The surface this minibinder covers lies near the N-terminus of a leucine-rich repeat domain from sunflower (Helianthus annuus). It consists of a short strand, a largely greasy loop leading into it, and a few loop residues just beyond.

Target sequence: MTPPTWELPALATLNLCCVTFYDDCSDKCVGLFSNCANLKNLTLKNVTLVGLNEFVICHPGLSSLTLEDGSEHVNVVTPQLKNLVIKYCQRIHLISAPNLSSSHFEHHYYILDISADLPHLEKVDIRILNLDVDLANYHKMVPLLQRVHSVKFLTLNSEIIEVCWYLSLILSFDFHI

Starting binder, 63 residues: MSKAKVVIEFTIEDKTLTAERLEDGSFIVWFDNSKSYKKVKDFRDLMKVVAKFDKNEDFDFES

Co-folded model of the target and the binder:
Amino acid sequence: MTPPTWELPALATLNLCCVTFYDDCSDKCVGLFSNCANLKNLTLKNVTLVGLNEFVICHPGLSSLTLEDGSEHVNVVTPQLKNLVIKYCQRIHLISAPNLSSSHFEHHYYILDISADLPHLEKVDIRILNLDVDLANYHKMVPLLQRVHSVKFLTLNSEIIEVCWYLSLILSFDFHI
Amino acid sequence: MSKAKVVIEFTIEDKTLTAERLEDGSFIVWFDNSKSYKKVKDFRDLMKVVAKFDKNEDFDFES
């Protein structure tokens, strides 16, 4: 499937499952959905881009984004995003989401890179399913946990809570739970 | 099964258009209120149907 610019101005919700984009253009799929002006909810599950290492989601009005089972490096620039769900993705770089209020991160290990300021973030749910795989990956979680520890609603699976306790003891790390 | 089928959902307000890709590269397309479906031969023809849906053209009376 060639990744054309989609011009669907009334579309509010788009769910793509198991779609492959074949890219022979130089634009790196930048703004693939930018002409879906009313798009509010986007779900990409098992979406592949052949020919490029990077996928950019840049949308001015998107309010909810779900990324699942992605094998690509995805850059996210979404100034109105309220809700973000990331499950089992290879590499997600959250560049700009100043209005983000709720997020859910689920994976077998740590995978998230956040450059954005998140001043309105209120709810964070983090689920890491195989915490015993590599203890060295836990130190990459420290910056994320430090950024989100003061949100109103923080949910962590029990394995993460045990690691946070150890990190508090070893690194003099303060969790307000 | 190591691969899930290709499914695309387009929603405007309370109406949803769903498309599923078949093995021959064609698509079956239906609305959430319809008991029937329409077959289109490729992605280009699917996007023509989606464009009509996006323009809020009435599909409830298609045969």

The binder lays its first strand alongside the target's strand, A12 to C17, and the two pair through backbone hydrogen bonds. The binder's helix rests on the preceding loop, around the target's W6 and L8 to L11. All structures and changes in binding described here are computed predictions, with no measurement behind them. Each round modifies the running best and is compared with it.

## Round 1: V7T

What does threonine do in place of the binder's V7, a first-strand residue whose backbone hydrogen-bonds to the target's C17? V7T is predicted to stabilize the complex greatly, and it becomes the running best.

T7 keeps the same backbone bond, so the contacts do not explain the gain. Threonine has valine's strand-friendly branched shape, and its hydroxyl may suit a partly exposed position better.

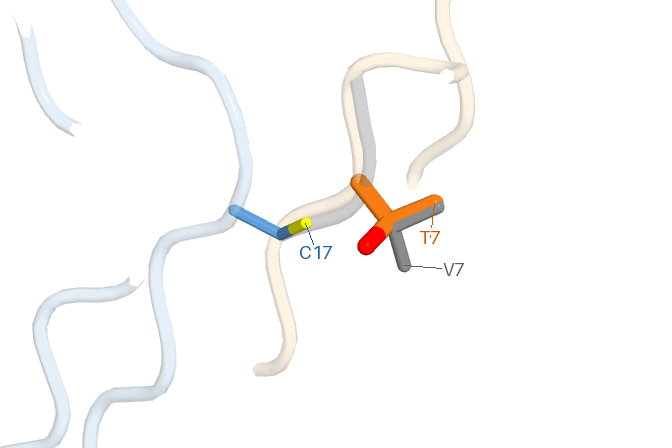
V7T beside the target's C17, with the old side chain in gray, the new one in orange and the target in blue. Only one of the repeated predictions is pictured each time, with dashes for its possible hydrogen bonds; the text counts only contacts that most of the models share.

## Round 2: K5R

The binder's K5, in the opening loop, only grazes the target's C17 and C18. Does arginine make a difference? The prediction is that K5R destabilizes the complex, so lysine stays.

R5 has the same charge and brushes the same two residues just as lightly, leaving no evident cause for the loss.

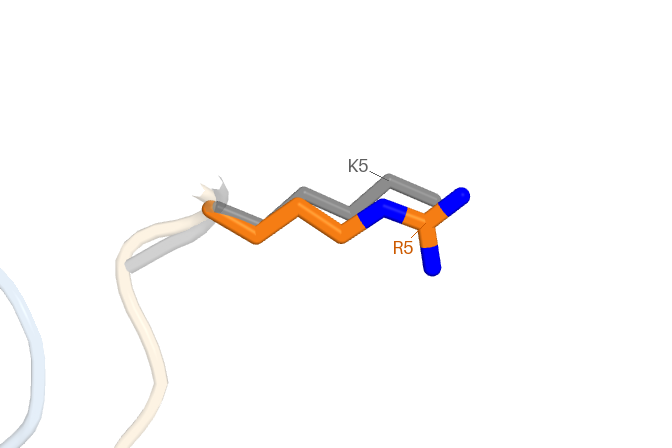
K5R, with no target residue near enough to be drawn.

## Round 3: E9F and D54F

The binder's E9 lies against the target's N15 and hydrogen-bonds to it through both backbone and side chain. Its helix residue D54 rests on the target's L8, P9 and A10 and hydrogen-bonds to the backbone of A10 and L11. What if both become phenylalanine? The pair is predicted to destabilize the complex severely and is dropped.

No reliable binding pose emerges. Phenylalanine cannot replace either side chain's hydrogen bonds, though the blame cannot be divided here.

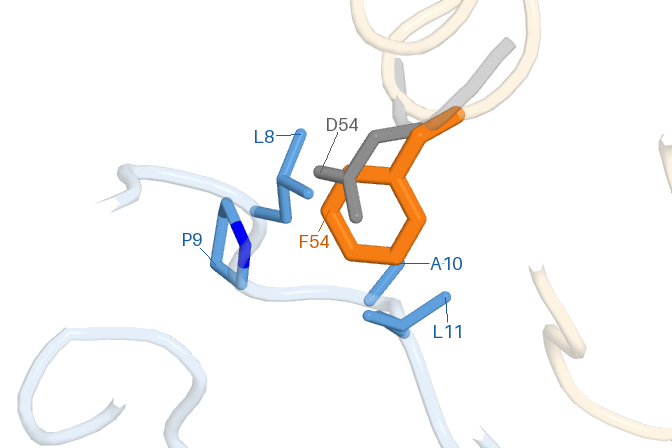
D54F, laid onto the earlier design's pose, near the target's L8, P9, A10 and L11.

## Round 4: D54Y

Can tyrosine stand in for the binder's D54, against the target's loop from L8 to L11? A large destabilization is predicted for D54Y, and aspartate remains.

The model cannot place this variant with confidence. A compact carboxylate is well suited to accepting hydrogen bonds from a loop's backbone NH groups, whereas tyrosine's hydroxyl, at the far end of a ring, probably cannot take up the same position.

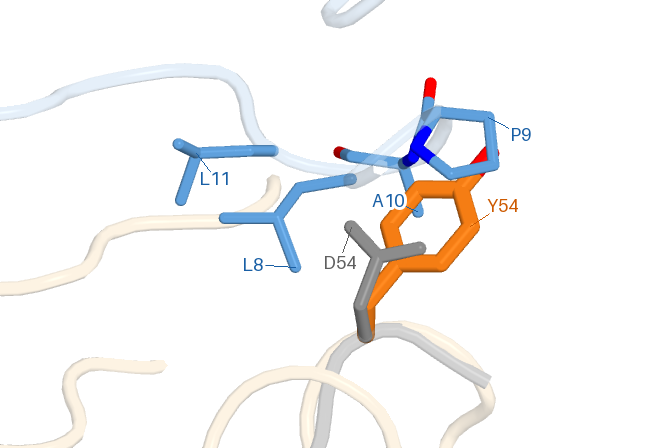
D54Y, laid onto the earlier design's pose, beside the target's L8, P9, A10 and L11.

## Round 5: I8P

In the running best, the binder's I8 leans on the target's L16 from the middle of the first strand. How does proline fare there? I8P is predicted to be strongly destabilizing and is set aside.

The variant has no dependable pose. Proline lacks a backbone NH and fits poorly within a sheet, so it likely distorts the strand that pairs with the target.

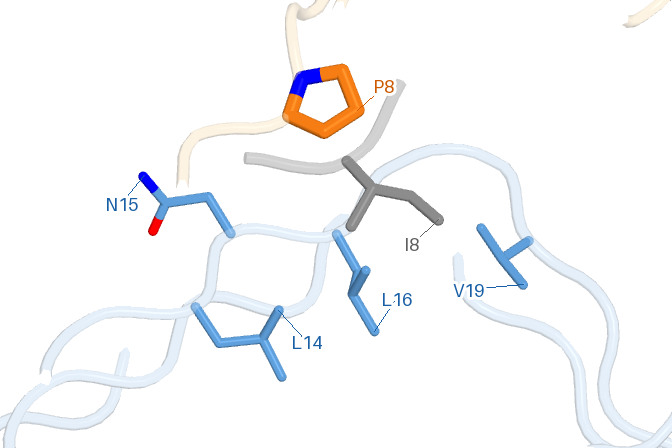
I8P with the target's L14, N15, L16 and V19.

## Round 6: I12V and S26K

The binder's I12 sits against the target's A10 and L11, while S26, on the binder's third strand, has no lasting contact with the target. What comes of I12V together with S26K? They are predicted to destabilize the complex, and neither is kept.

V12 touches the same residues, K26 stays clear of the target, and the binder's M47 gains contact with the target's L8. Valine may fill its space less fully, but the lysine could also be responsible.

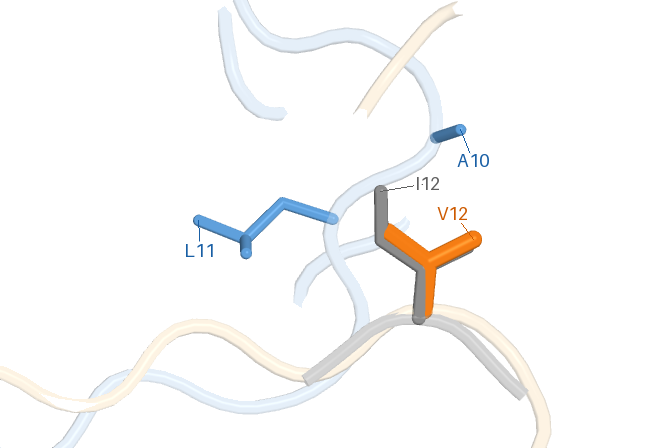
I12V next to the target's A10 and L11.

## Round 7: T11N and I12F

The binder's T11 forms backbone hydrogen bonds with the target's A12 and T13 and nestles against T13, while its neighbor I12 meets the target's A10 and L11. How do T11N and I12F work together? The modelled complex is destabilized, so the running best stands.

Both new residues retain the old contacts, and the binder's M47 again reaches the target's L8. The contacts offer no explanation, though losing two β-branched residues might make the strand less stable.

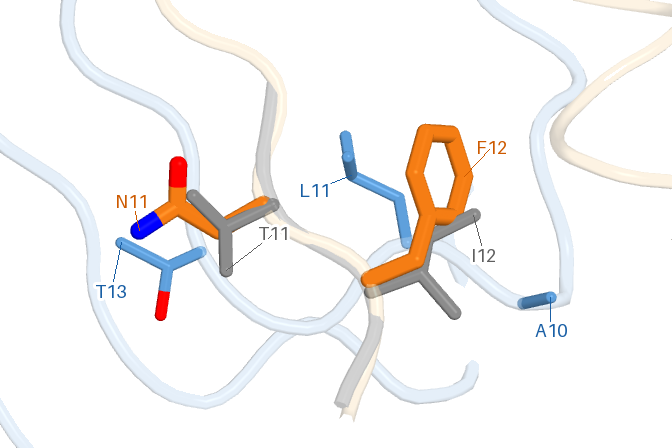
T11N and I12F with the target's A10, L11 and T13.

## Round 8: F10L

The binder's F10 sits among the target's W6, L8, L11 and L14. Can leucine serve in this hydrophobic cluster? F10L is predicted to destabilize the complex sharply and goes no further.

No convincing pose is found. Leucine is greasy too, but it is smaller and lacks a flat ring, so it probably cannot bridge these target side chains.

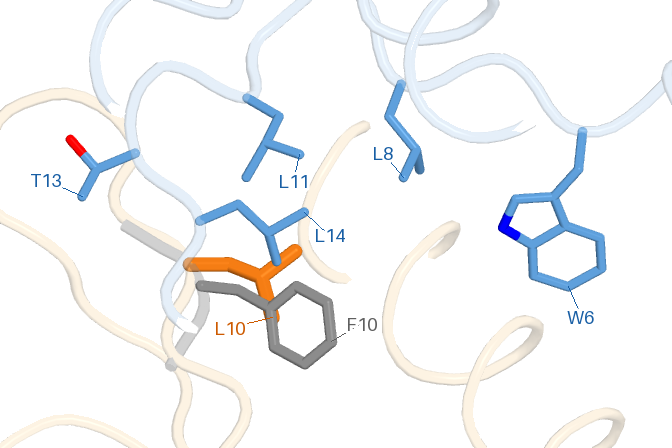
F10L among the target's W6, L8, L11, T13 and L14.

## Round 9: F10M and D54V

What happens when methionine replaces the binder's F10, in the cluster around the target's L11, and valine replaces D54, which bonds to the target's loop backbone? The model predicts a heavy loss of stability for the complex, and both are discarded.

The binder's placement becomes uncertain. The variant gives up an aromatic ring and a hydrogen-bonding carboxylate at once, and either loss could matter.

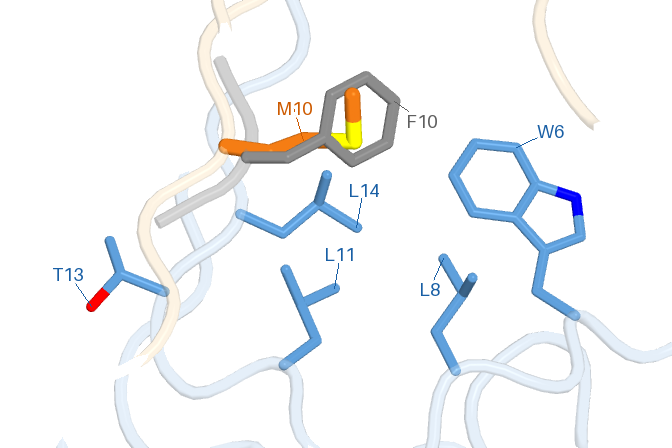
F10M, laid onto the earlier design's pose, with the target's W6, L8, L11, T13 and L14.

## Round 10: R21Q and W30F

Neither R21, on the binder's second strand, nor W30, on its third, touches the target consistently. Do R21Q and W30F matter? Together they are predicted to destabilize the complex and are not adopted.

The new residues also stay off the target. Any effect is presumably indirect, perhaps through the binder's own sheet.

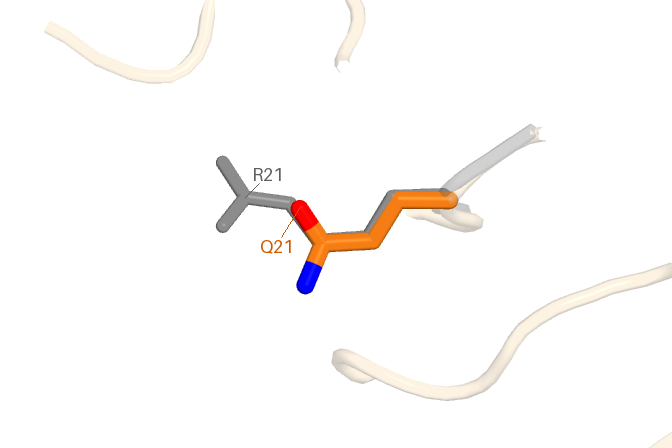
R21Q, with no target residue close enough to show.

## Round 11: E9Y

How does tyrosine alone do in place of the binder's E9, the hydrogen-bonding partner of the target's N15? E9Y is predicted to destabilize the complex by a wide margin, so glutamate stays.

The model gives no trustworthy pose. Tyrosine can form hydrogen bonds, but its rigid ring may hold the hydroxyl in the wrong place for the target's asparagine.

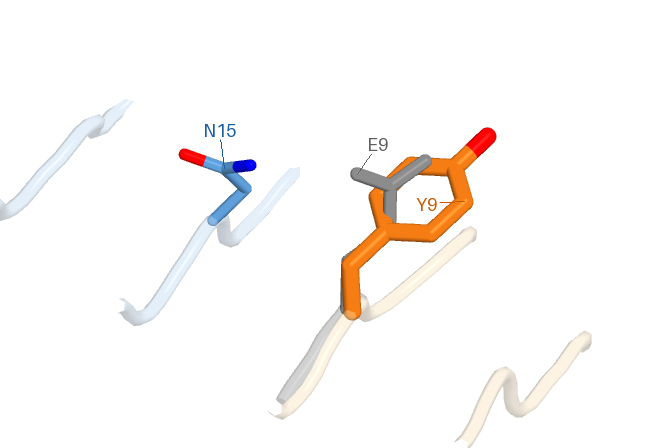
E9Y opposite the target's N15.

## Round 12: E9L

Leucine is closer to glutamate in size. Can it take over from the binder's E9 against the target's N15? The predicted destabilization is again large, and E9L is dropped.

This variant also lacks a clear pose. Since both a ring and a medium-sized aliphatic chain fare badly, the likely need is a flexible side chain with a polar tip.

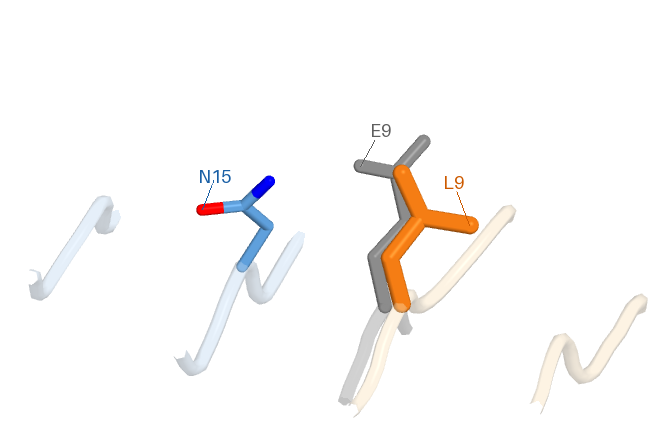
E9L opposite the target's N15.

## Round 13: I8F and D54Y

The binder's I8 touches the target's L16, and its D54 holds the target's loop at A10 and L11. What is the effect of I8F combined with D54Y? The combination is predicted to destabilize the complex greatly and is not carried forward.

Once more the pose is unresolved. D54Y had a similar effect alone, so this round says little about phenylalanine at position 8, except that it brings no rescue.

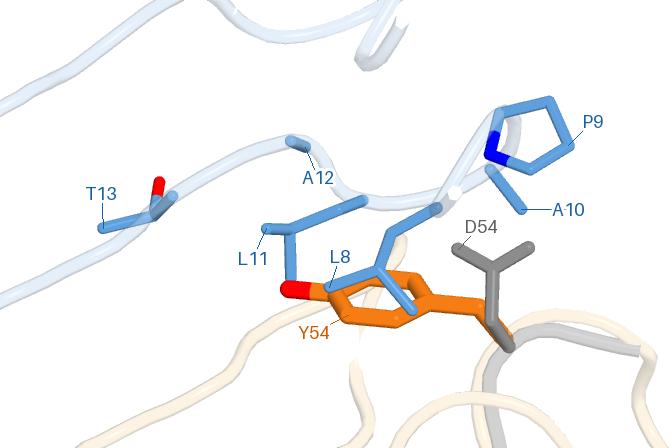
D54Y, laid onto the earlier design's pose, with the target's L8, P9, A10, L11, A12 and T13.

## Round 14: V6A

Just before the first strand, the binder's V6 rests on the target's C18. What does trimming it to alanine do? Predicted stability is essentially unchanged, and the running best keeps valine.

A6 only skims the target's C17 and C18, which suggests that valine's contact at this edge contributes little.

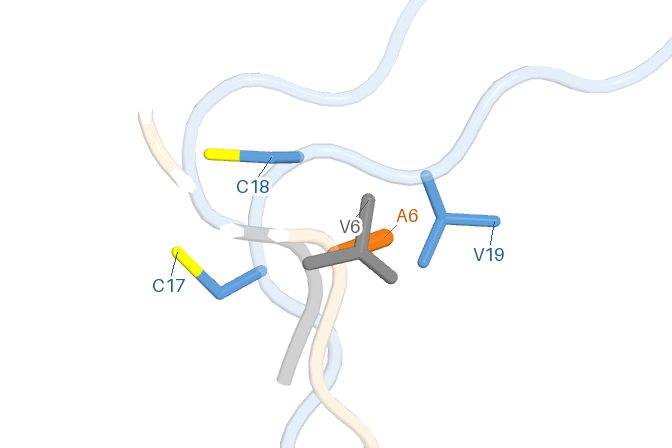
V6A near the target's C17, C18 and V19.

## Round 15: E9Q and F10M

The binder's E9 bonds to the target's N15, and its F10 contacts the target's W6, L8, L11 and L14. How do E9Q and F10M fare as a pair? They are predicted to destabilize the complex, and the running best is unchanged.

Q9 preserves the hydrogen bonds to N15, consistent with a need for a polar tip, though it no longer lies as closely against it. M10 keeps W6, L11 and L14 but loses L8. Either looser fit could account for the decline.

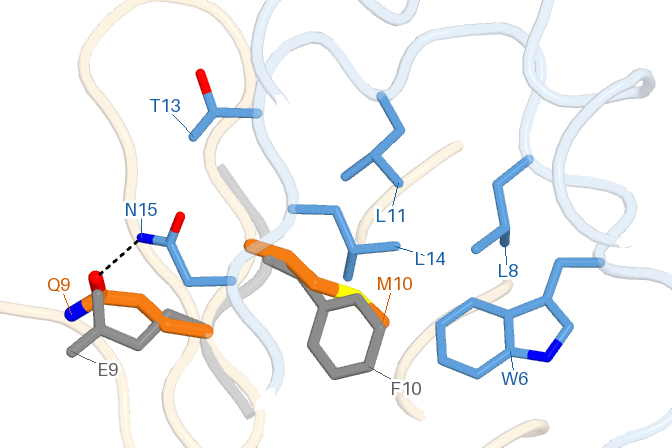
F10M and E9Q with the target's W6, L8, L11, T13, L14 and N15.

## Round 16: I8M

What does methionine do in place of the binder's I8, which lies against the target's L16? I8M is predicted to stabilize the complex and joins V7T in the running best.

M8 keeps L16 and also reaches the target's V19, a contact that isoleucine made in the starting design but not after V7T. A longer, flexible chain probably spans the two hydrophobic residues more easily, while preserving the backbone NH that proline lacks.

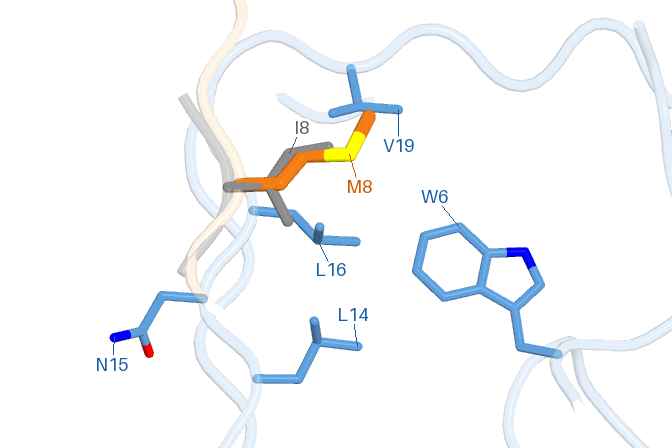
I8M with the target's W6, L14, N15, L16 and V19.

## Round 17: F10M

With M8 in place, how does methionine alone compare with the binder's F10, which touches the target's W6, L8, L11 and L14? F10M is predicted to destabilize the complex substantially, so phenylalanine is retained.

M10 holds only L11 and L14. The binder's M8 picks up the target's W6 and lets go of V19, perhaps shifting toward the vacated space. Taken with F10L, this suggests that the cluster needs the breadth of a ring.

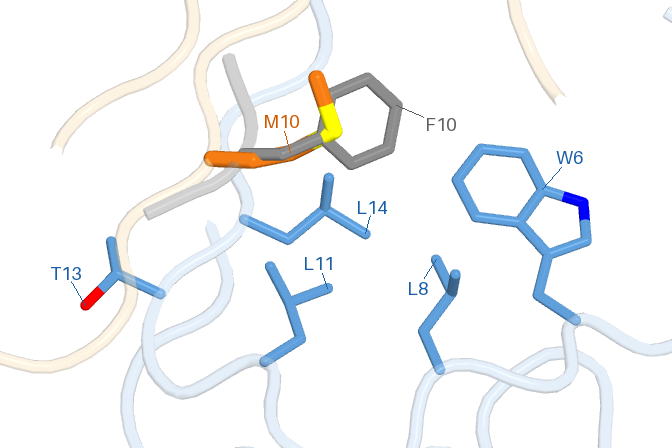
F10M with the target's W6, L8, L11, T13 and L14.

## Round 18: D32N and E57P

The binder's D32 and E57 both sit in loops and make no regular contact with the target. What follows from D32N and E57P together? The pair is predicted to stabilize the complex, and both enter the running best.

Neither new residue engages the target, so the contacts leave the gain unexplained. Proline may stiffen the segment after the helix, or removing two negative charges may help, but neither substitution can be credited alone.

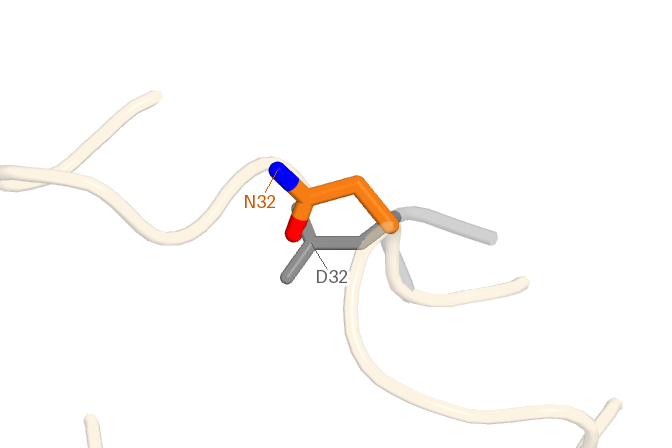
D32N, with no target residue within drawing distance.

## Round 19: V6A and R21Q

The binder's V6 touches the target's C18, while its R21 has no persistent target contact. What do V6A and R21Q do in combination? The predicted stability of the complex stays about level, and neither is taken up.

A6 lightly brushes the target's C17, C18 and V19, and Q21 remains off the interface. The apparent tolerance of R21Q hints that W30F caused the loss in round 10, although the background differs.

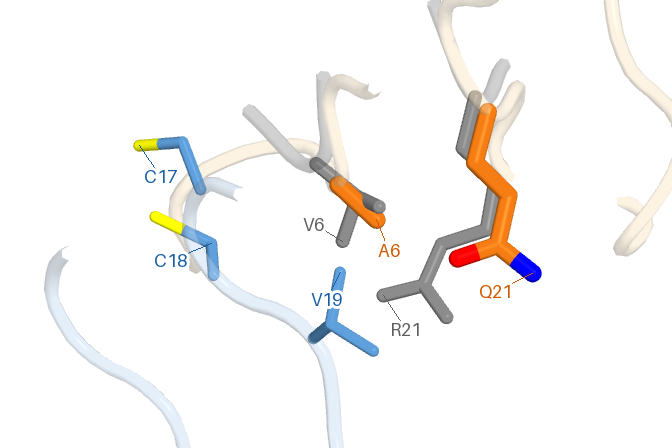
V6A and R21Q, with the target's C17, C18 and V19.

## What this target wants

The best design overall carries V7T, I8M, D32N and E57P. Its modelled interface is confident, and it is predicted to form a far more stable complex than the starting binder.

Final binder: MSKAKVTMEFTIEDKTLTAERLEDGSFIVWFNNSKSYKKVKDFRDLMKVVAKFDKNPDFDFES

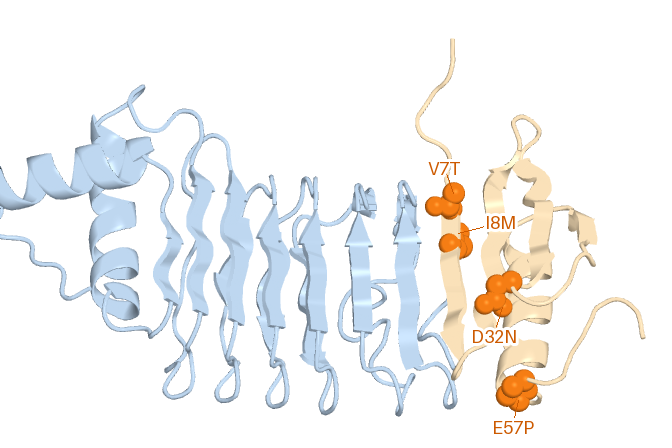
The whole final complex, with the target in pale blue, the binder in pale orange and side chains that differ from the start as orange spheres.

The predictions favor an unbroken binder strand whose positions 7, 9 and 11 pair with the target's backbone from C17 to A12. Threonine is preferred to valine at 7, and a flexible polar residue at 9 suits the target's N15, with glutamate the best supported. The alternating positions supply hydrophobic packing: methionine at 8 for the target's L16 and V19, phenylalanine at 10 for its W6, L8, L11 and L14, and isoleucine at 12 for its A10 and L11. Binder positions 11 and 12 changed only in paired substitutions, so their preferences are less certain.

On the binder's helix, the predictions favor aspartate at 54 to bond with the backbone of the target's A10 and L11. The binder's F43, M47 and V50 cover the target's P3, W6 and L8, though none was varied. Away from the interface, N32 and P57 are favored as a pair, while binder position 6 accepts valine or alanine.

The changes the predictions most disfavor are proline at binder position 8, leucine or methionine at 10, and aromatic or aliphatic replacements for the hydrogen-bonding side chains at 9 and 54.